# Notebook: a two-helix minibinder against an OmpH-family protein

The target was an OmpH-family outer membrane protein from Flavobacteriaceae; the chain used may be one domain of it. The binder was a 65-residue minibinder.

Target sequence: MKKIPLLIATAIMAVSCQQDKIAYVDNTELIKEYQEKIDLENKYKLKYEEFQKKYDSASTAFTKEAEAFQNSAKGMSQSKQQEQYNALMQKRQQMAQTLQQEEQAINQQSAQEVDSLVKKIRTFVKDYGQNNGYTFILAENEGGNVFYGEETKDITEEVLRELNNNYNSKK

Starting design: MDPEEKIRKKAKKLRNERIHLHFQLLDLRFLGLDDLVEEVKEAMKEVFEELEALIEAYIQLAIQQ

Predicted structure:
């Protein structure tokens, strides 16, 4: 009879020992090592370098046009010089507006792709937490929202590996 | 220093800064640091305006000849 009460007490204690499953992800490490983010950076590095070459080529072509004006201006009346100078400056302003719009378009495109990637990561971590029985997965940011986390609660490498495996399988 | 060479040197520095600012913008967006994103966007606008001012300075040098 004494063994039956002990078995009941042991079962009650086993049920009462359930705990929340909590982890954190180091966002700085994740960003540094996530291959899709790295590839996005490289894509936009090339786009910005191409824009810079286009800007420089347009600026060089314009300065050659300005030099040609300077060389021909010596044979012009004062009013003809002013007219052609004004036309040259209007052309420069239109060129600058076009180039600025192109730079802004690259920035808007990169912003949209980064936003999409951030949403993909958040959805992936949410699904990872649900599938693995986590109560909370915290995102550690440089802003100091997590002062301390035990190393056994850091799942950054597991999450990063799954993100990279998923990305590389679709390449 | 030759005024044209001074302009070219400053333009090179500003072009390098423009690339750096674009990479900072990507990282700040990924980290969700929206206030810093807006500061970098303003800095990029200033760099563009400074590069345009260097073109105007070059034209003024050419006209003074």
């Amino acid at each position: 009879m004494k063994k039956i009460p002990l078995l009941i007490a042991t079962a009650i204690m086993a049920v009462s020992c359930q705990q929340d499953k909590i982890a954190y992800v180091d966002n700085t490490e994740l960003i540094k090592e996530y291959q899709e983010k790295i590839d996005l950076e490289n894509k936009y590095k090339l786009k910005y370098e191409e824009f810079q070459k286009k800007y420089d080529s347009a600026s060089t072509a314009f300065t050659k046009e300005a030099e040609a004006f300077q060389n021909s201006a010596k044979g012009m009346s004062q009013s003809k010089q002013q007219e052609q100078y004004n036309a040259l400056m209007q052309k420069r302003q239109q060129m600058a507006q076009t180039l600025q719009q192109e730079e802004q378009a690259i920035n808007q495109q990169s912003a949209q792709e980064v936003d999409s990637l951030v949403k993909k990561i958040r959805t992936f971590v949410k699904d990872y937490g649900q599938n693995n029985g986590y109560t909370f997965i915290l995102a550690e940011n440089e802003g100091g929202n997590v002062f301390y986390g035990e190393e056994t609660k850091d799942i950054t490498e597991e999450v990063l590996r799954e993100l990279n495996n998923n990305y590389n399988s679709k390449k | 220093m030759d005024p044209e060479e001074k302009i070219r040197k400053k333009a090179k520095k500003l072009r390098n800064e423009r690339i750096h600012l674009h990479f900072q913008l990507l990282d700040l967006r990924f980290l969700g640091l929206d206030d810093l994103v807006e500061e970098v966007k303003e800095a990029m606008k200033e760099v563009f305006e400074e590069l345009e001012a260097l073109i105007e300075a070059y034209i003024q040098l050419a006209i003074q000849q």

Structures and binding outcomes alike were computed by a model, and nothing here was measured at the bench.

## The site

The target offered a largely helical surface, drawn from residues 27 to 70 and 85 to 118, with a small loop around Asn141 to Gly143. It mixed greasy and aromatic side chains (Ile31, Tyr44, Tyr48, Tyr55, Phe69, Tyr85, Val114, Leu117) with charged ones (Lys37, Glu41, Asp56, Arg92, Glu103).

The starting binder met it with two helices. On helix 1, Phe30 sat among target Ile31, Val114, Leu117 and Val118, while His22 hydrogen-bonded to Tyr48 and Asn107. Arg15 paired with Asp56, and Asp27 with Lys37. On helix 2, Phe48 lay against Tyr55, Leu99 and Gln100, Ile55 against Tyr55 and Ser59, and Glu52 and Glu56 both paired with Arg92.

Each trial below was compared with the template, meaning the best design so far.

## Trial 1: Leu25Tyr

Binder Leu25, on helix 1, sat at the margin of the interface, with only a faint contact to target Asn107. The edit replaced it with a larger, aromatic side chain carrying a hydroxyl.

With Leu25Tyr in place, the target was predicted to be engaged as well as by the template, which stayed as it was. Tyr25 reached target Ala111, but binder His22 lost its hydrogen bond to Tyr48. The new contact was small, which may be why it brought no predicted gain.

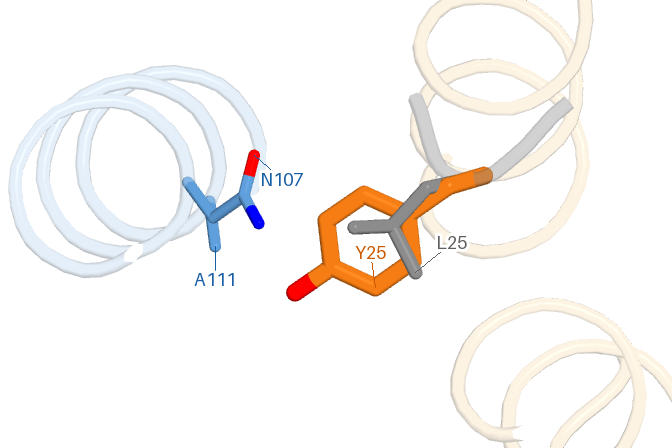
Close-up of Leu25Tyr with target Asn107 and Ala111; the old side chain is gray, the new one orange and the target's residues blue. Each close-up shows one of several predicted models, with close polar atoms joined by dashes; a bond that most other predictions lack is treated as absent in the text.

## Trial 2: Ile55Lys

Binder Ile55, midway along helix 2, rested on target Tyr55 and Ser59. The edit put a long, positively charged side chain in place of a greasy one.

Carrying Ile55Lys, the binder was predicted to be severely impaired in binding relative to the template, which was kept. The model gave no pose it could trust, so the new contacts are unknown. A likely reason is that the positive charge was poorly placed beside a greasy patch, with target Arg92, also positive, nearby.

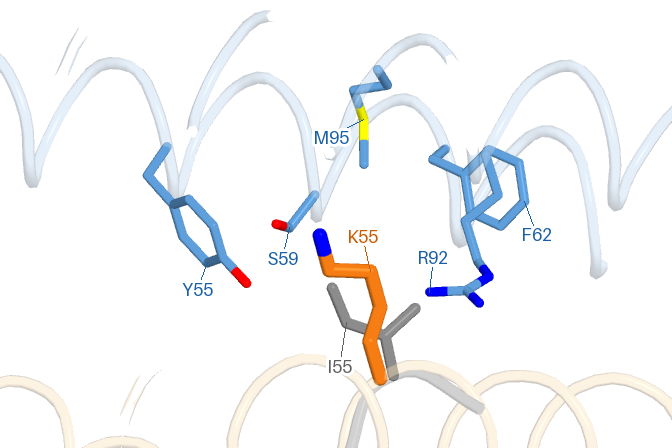
Close-up of Ile55Lys, the variant laid onto the earlier design's pose, with target Tyr55, Ser59, Phe62, Arg92 and Met95.

## Trial 3: His22Phe

Binder His22, on helix 1, hydrogen-bonded to target Tyr48 and Asn107 and lay against Tyr48. The edit kept an aromatic ring but gave up the polar nitrogens.

The His22Phe variant was predicted to engage the target more strongly than the template did, and the edit was carried forward. Phe22 touched target Tyr44, Tyr48, Ile106 and Asn107, and binder Arg18, Ile19 and Met44 all now met Tyr48. Greasy aromatic contact probably outweighed the lost hydrogen bonds here.

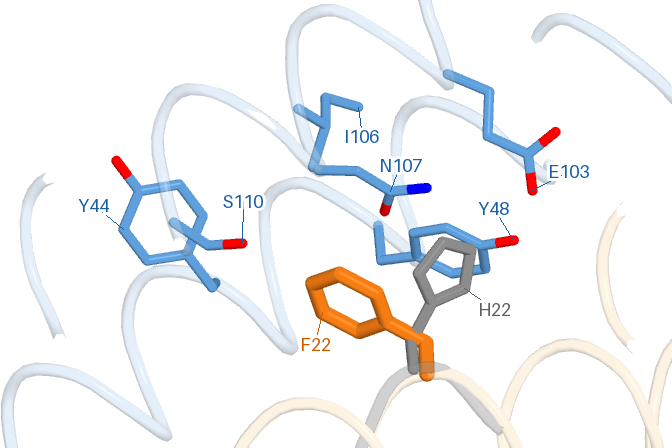
Close-up of His22Phe with target Tyr44, Tyr48, Glu103, Ile106, Asn107 and Ser110.

## Trial 4: Ile63Val

Binder Ile63, near the end of helix 2, lay against target Tyr85. The edit shortened the side chain by one carbon and kept it greasy.

Per the model, Ile63Val probably did not alter affinity for the target, and the template was unchanged. Val63 lost the Tyr85 contact and only grazed Gln70. The loss was small in size, and this end of the helix may contribute little.

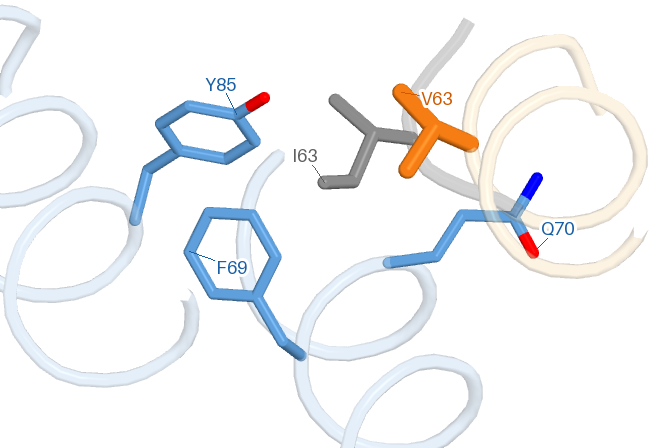
Close-up of Ile63Val with target Phe69, Gln70 and Tyr85.

## Trial 5: Ile55Gln

In the current template, binder Ile55 touched target Arg92 as well as Tyr55 and Ser59. This edit made the position polar but left it uncharged.

Given Ile55Gln, the variant was expected to equal the template in binding the target; the template stayed. Gln55 hydrogen-bonded to Ser59 and lay against it, but gave up Tyr55 and Arg92. The new hydrogen bond may have offset the lost greasy contact. Set beside the lysine result, this suggests that charge, more than polarity, was the problem at position 55.

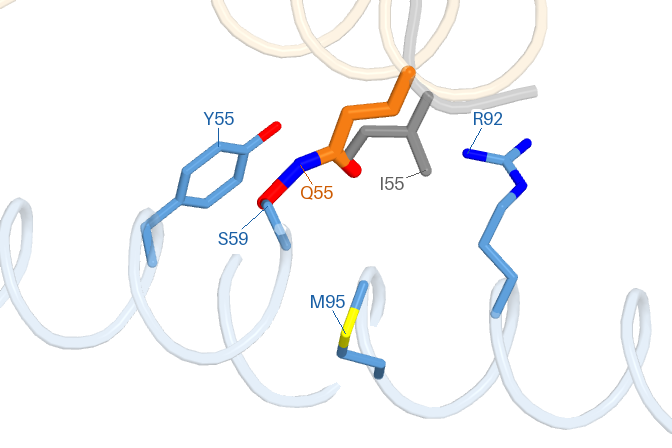
Close-up of Ile55Gln with target Tyr55, Ser59, Arg92 and Met95.

## Trial 6: Arg18Ile

Binder Arg18, on helix 1, lay along target Tyr48. The edit swapped a long, charged side chain for a compact, greasy one.

With Arg18Ile in place, the target was predicted to be engaged worse than by the template, so the edit was dropped. Ile18 still touched Tyr48, while small contacts elsewhere disappeared, including those of binder Met44 with Tyr48 and Phe48 with Gln100. The side chain's own contacts don't explain the drop; the loss of a group able to hydrogen-bond may have played a part.

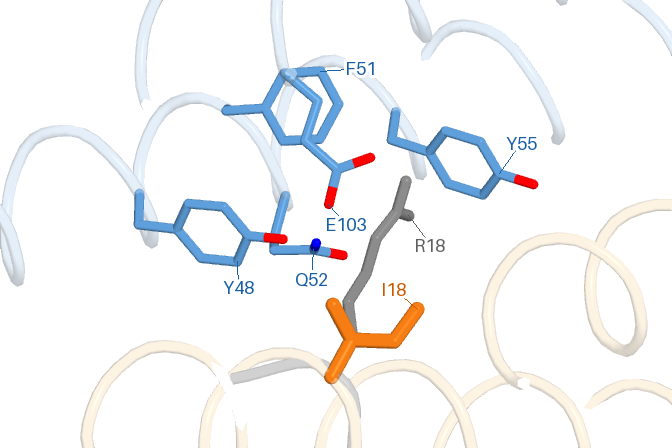
Close-up of Arg18Ile with target Tyr48, Phe51, Gln52, Tyr55 and Glu103.

## Trial 7: Arg29Lys

Binder Arg29, on the helix 1 face towards the target's second stretch, rested on target Ala111. The edit kept the positive charge on a slimmer side chain.

Carrying Arg29Lys, the binder was predicted to be impaired in binding relative to the template, which was retained. Yet Lys29 still touched Ala111 and gained a salt bridge with target Asp115. The contacts listed don't account for the decline, beyond a lost backbone hydrogen bond from binder Arg15 to Gln52.

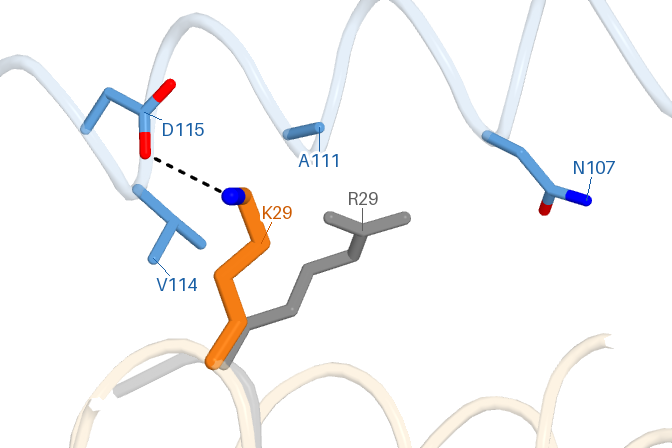
Close-up of Arg29Lys with target Asn107, Ala111, Val114 and Asp115.

## Trial 8: Gln65Leu

Binder Gln65, the last residue of the chain, lay in a loop and made only slight contact with target Gln70. The edit turned it greasy.

The Gln65Leu variant was predicted to engage the target as strongly as the template did, and the template stood. Leu65 settled against target Phe69 and Tyr85, a sensible greasy match. A chain end is often mobile, which may be why the added contact counted for little.

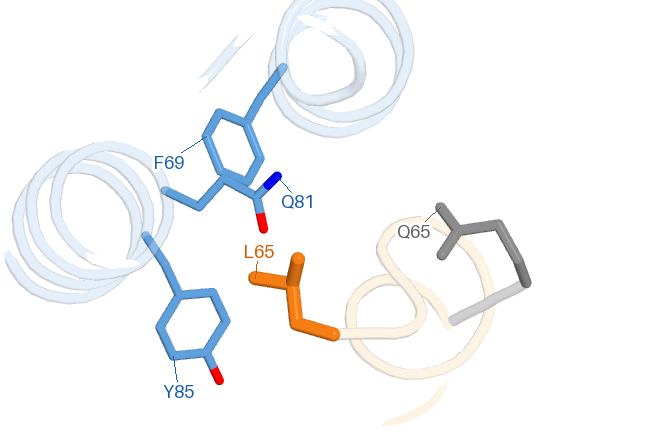
Close-up of Gln65Leu, the old binder laid onto the new pose, with target Phe69, Gln81 and Tyr85.

## Trial 9: Ala62Ile

Binder Ala62, late in helix 2, made a hydrogen bond from its backbone to target Gln70, while its small side chain added little. The edit gave it a much larger greasy side chain.

Per the model, Ala62Ile probably boosted affinity for the target, and it joined the template. Ile62 kept the backbone hydrogen bond and also covered target Ala66, Glu67 and Gln70. The gain came even though binder Glu56 lost its salt bridge with Arg92. Extra greasy surface where alanine had left room is the likely reason.

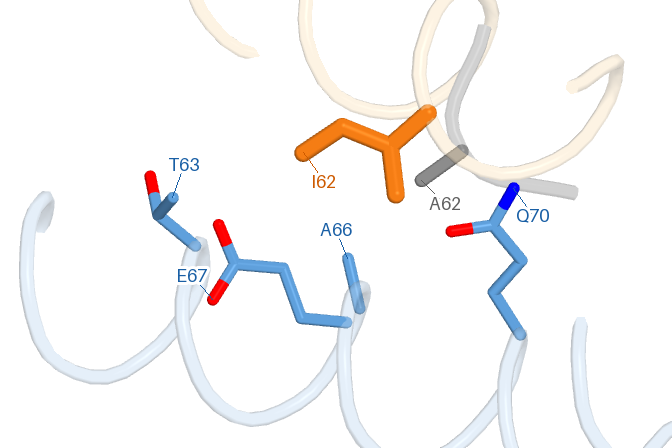
Close-up of Ala62Ile with target Thr63, Ala66, Glu67 and Gln70.

## Trial 10: Ile55Leu

Binder Ile55 again touched target Tyr55, Ser59 and Arg92. This edit kept the size and greasiness and changed only where the side chain branches.

Given Ile55Leu, the variant was expected to equal the template in binding the target, so nothing was carried forward. Leu55 touched only Ser59, while binder Glu52 and Glu56 regained contacts with Arg92. Those changes may have balanced out.

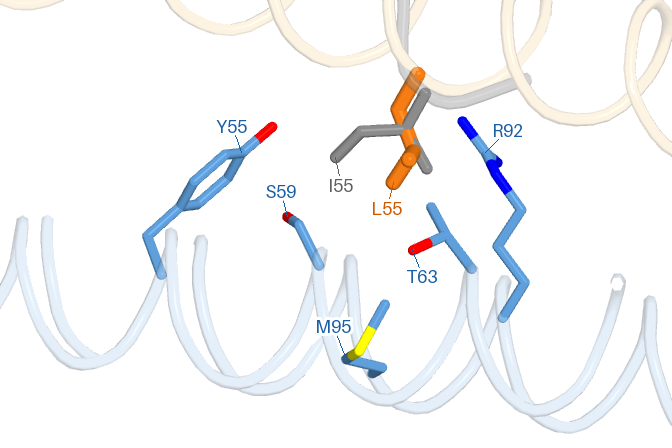
Close-up of Ile55Leu with target Tyr55, Ser59, Thr63, Arg92 and Met95.

## Trial 11: Ile59Tyr

Binder Ile59, one turn after Ile55 on helix 2, rested on target Ala66. The edit brought in a broad aromatic ring with a hydroxyl.

With Ile59Tyr in place, the target was predicted to be engaged as well as by the template, which did not change. Tyr59 spread across target Ala66, Phe69, Tyr85, Leu88 and Met89, while neighboring Ile63 shifted from Tyr85 to Gln70. So many new contacts without a predicted gain show that contact number alone is a poor guide; the reason is not evident.

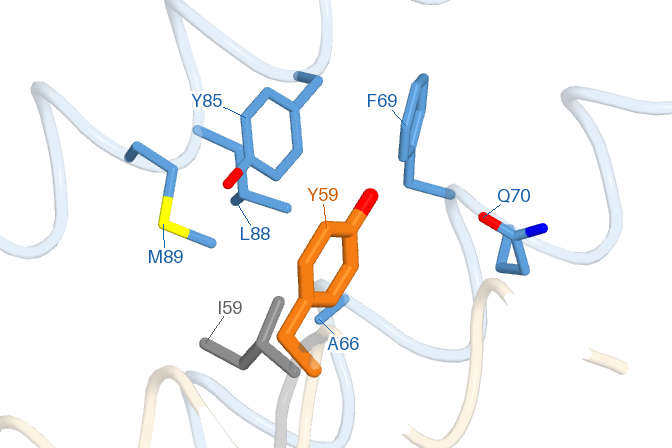
Close-up of Ile59Tyr with target Ala66, Phe69, Gln70, Tyr85, Leu88 and Met89.

## Trial 12: Ile19Tyr

Binder Ile19, on helix 1, touched target Tyr48 and Gln52. The edit again exchanged a compact greasy side chain for a tyrosine.

Carrying Ile19Tyr, the binder was predicted to be unchanged in binding relative to the template, which stayed. Tyr19 kept Tyr48 and exchanged Gln52 for Lys45. Binder Leu26 lost Glu41 and Met44 lost Tyr48, so gains and losses may have cancelled.

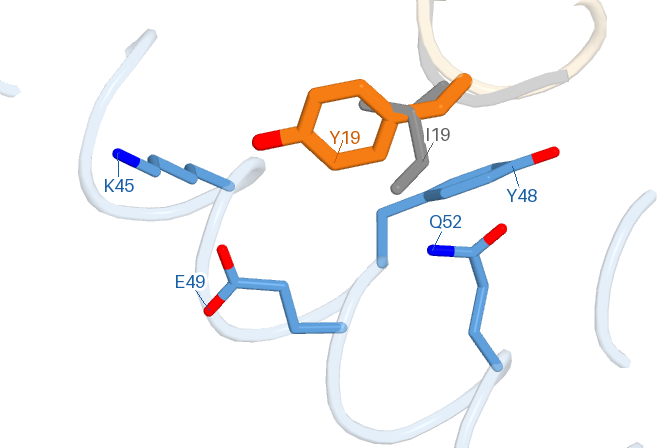
Close-up of Ile19Tyr with target Lys45, Tyr48, Glu49 and Gln52.

## Trial 13: Ile63Leu

In this template, binder Ile63 touched target Phe69 and Tyr85. The edit moved the branch point and kept the side chain's size.

The Ile63Leu variant was predicted to engage the target as strongly as the template did, and the template was kept. Leu63 held both contacts and added a backbone hydrogen bond to Gln70. With valine also level here, the position appears to accept greasy side chains of slightly different shape.

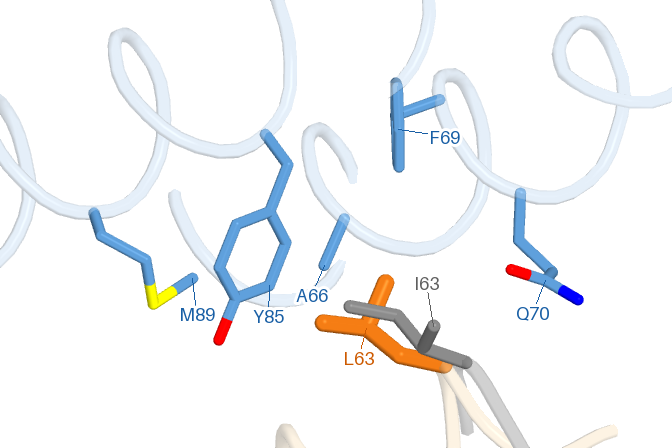
Close-up of Ile63Leu with target Ala66, Phe69, Gln70, Tyr85 and Met89.

## Trial 14: Phe48Met

Binder Phe48, near the start of helix 2, bridged target Tyr55, Leu99 and Gln100. The edit replaced the ring with a flexible, greasy chain.

Per the model, Phe48Met probably lowered affinity for the target, and the edit was not kept. Met48 held on to Tyr55 but lost Leu99 and Gln100. The ring's breadth probably mattered for spanning both sides of this site.

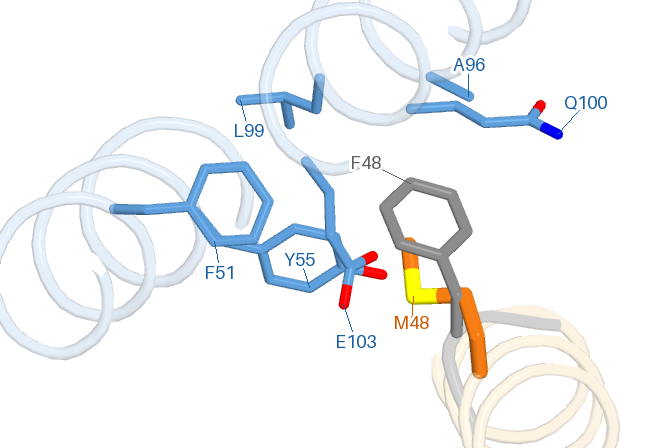
Close-up of Phe48Met with target Phe51, Tyr55, Ala96, Leu99, Gln100 and Glu103.

## Trial 15: Phe30Tyr

Binder Phe30, on helix 1, touched target Ile31, Lys37, Val114, Leu117, Val118 and Ile121. The edit added a hydroxyl to the ring.

Given Phe30Tyr, the variant was expected to equal the template in binding the target, and the template stayed as it was. Tyr30 kept Ile31, Lys37, Leu117 and Val118 but lost Val114 and Ile121. Retaining the aromatic ring probably preserved most of what this position offers.

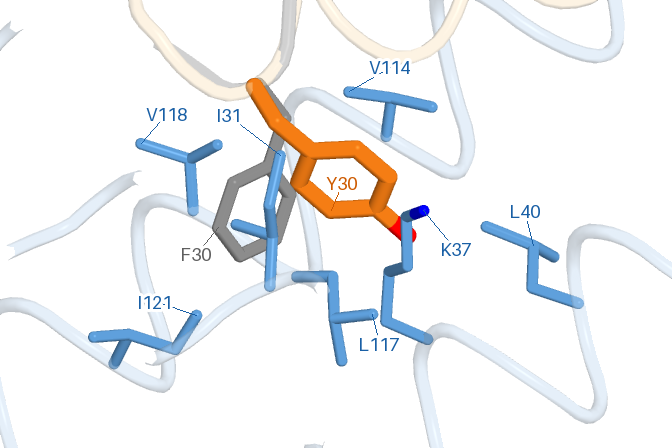
Close-up of Phe30Tyr with target Ile31, Lys37, Leu40, Val114, Leu117, Val118 and Ile121.

## Trial 16: Phe30Ile

The same binder Phe30, with the same six target contacts, was changed again. This edit stayed greasy but removed the ring.

With Phe30Ile in place, the target was predicted to be engaged worse than by the template, which was retained. Ile30 kept Ile31, Lys37, Val114 and Leu117 but lost Val118 and Ile121. Since tyrosine had held level, the smaller size and missing ring are the likely cost.

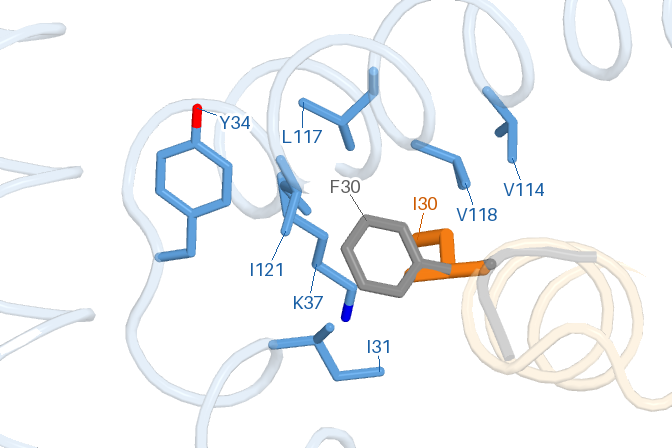
Close-up of Phe30Ile with target Ile31, Tyr34, Lys37, Val114, Leu117, Val118 and Ile121.

## Trial 17: Arg18Gln

Binder Arg18 now touched target Tyr48 and Phe51 and formed a salt bridge with Glu103. The edit removed the charge and shortened the side chain but kept it polar.

Carrying Arg18Gln, the binder was predicted to be improved in binding relative to the template, and the edit was carried forward. Gln18 stayed on Tyr48 and hydrogen-bonded to Gln52, at the cost of Phe51 and the salt bridge. A neutral side chain that can hydrogen-bond seems to suit this spot, which also fits the poorer showing of isoleucine.

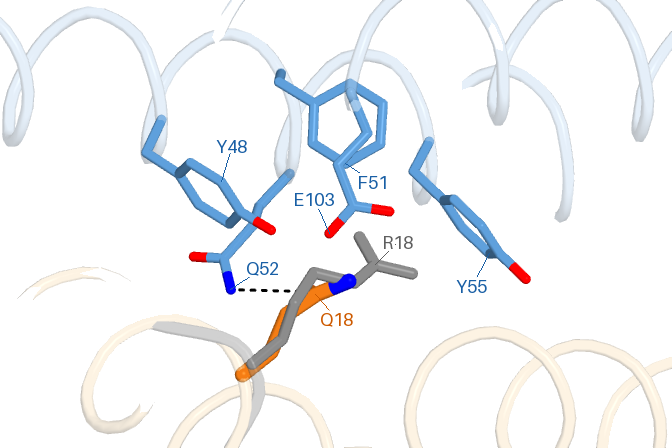
Close-up of Arg18Gln with target Tyr48, Phe51, Gln52, Tyr55 and Glu103.

## Trial 18: Phe23Met

Binder Phe23, on helix 1, lay against target Glu41 and Lys45. The edit exchanged the ring for a slimmer, flexible greasy chain.

The Phe23Met variant was predicted to engage the target more strongly than the template did, and the edit was adopted. Met23 touched the same two residues. Elsewhere, binder Gln18 gained a hydrogen bond to Tyr48, while Phe22 lost Asn107 and Ser110. Flexibility alongside two charged side chains may have helped, but the contacts don't settle it.

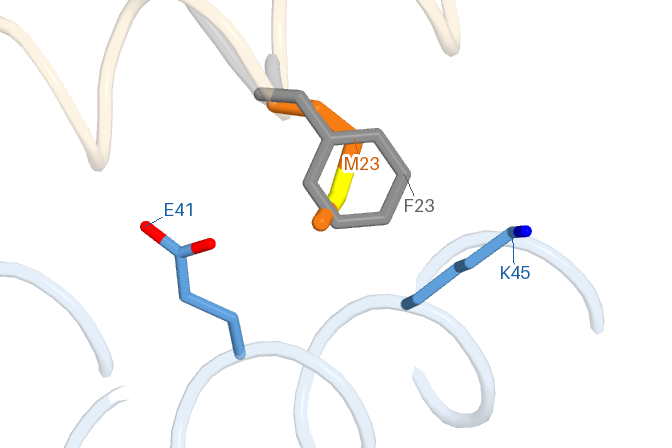
Close-up of Phe23Met with target Glu41 and Lys45.

## The best design

The overall best was the template after Phe23Met, which combined His22Phe, Ala62Ile, Arg18Gln and Phe23Met. It was predicted to bind far better than the starting design, with a confidently modelled interface.

Final design: MDPEEKIRKKAKKLRNEQIHLFMQLLDLRFLGLDDLVEEVKEAMKEVFEELEALIEAYIQLIIQQ

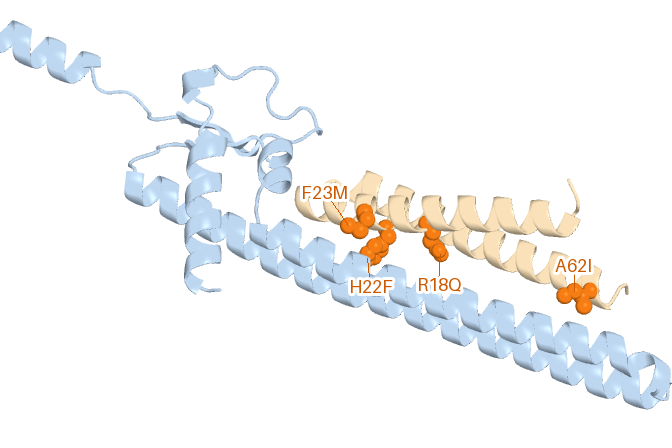
The whole final complex, target pale blue and binder pale orange, with the side chains that differ from the start as orange spheres.

## What this target wants from a binder

The predictions favor aromatic rings at three binder positions. Phe22 suits target Tyr44, Tyr48 and Ile106 better than histidine did. Position 30 needs a ring among Ile31, Leu117 and Val118: phenylalanine and tyrosine came out level, and isoleucine fell behind. Phe48 is favored over methionine between Tyr55 and Leu99.

Aromatic is not a general rule, however. Methionine was favored over phenylalanine at position 23, beside Glu41 and Lys45, and tyrosine brought no predicted gain at positions 19, 25 or 59.

Position 18, beside Tyr48 and Gln52, favors neutral and polar: glutamine ranked above arginine, and arginine above isoleucine. Position 29 favors arginine over lysine, for reasons the contacts leave open. Position 62 rewards a larger greasy side chain over alanine, against Ala66 and Glu67.

Other positions are forgiving. Position 55 accepted isoleucine, leucine or glutamine, and position 63 isoleucine, valine or leucine; leucine at the chain end changed nothing. The clearest thing to avoid is lysine at position 55, close to Arg92.

The final model also keeps salt bridges from binder Arg15 to Asp56, Asp27 to Lys37, and Glu52 and Glu56 to Arg92. Their charges match well, but none of these four residues was varied, so their worth remains untested even in the model.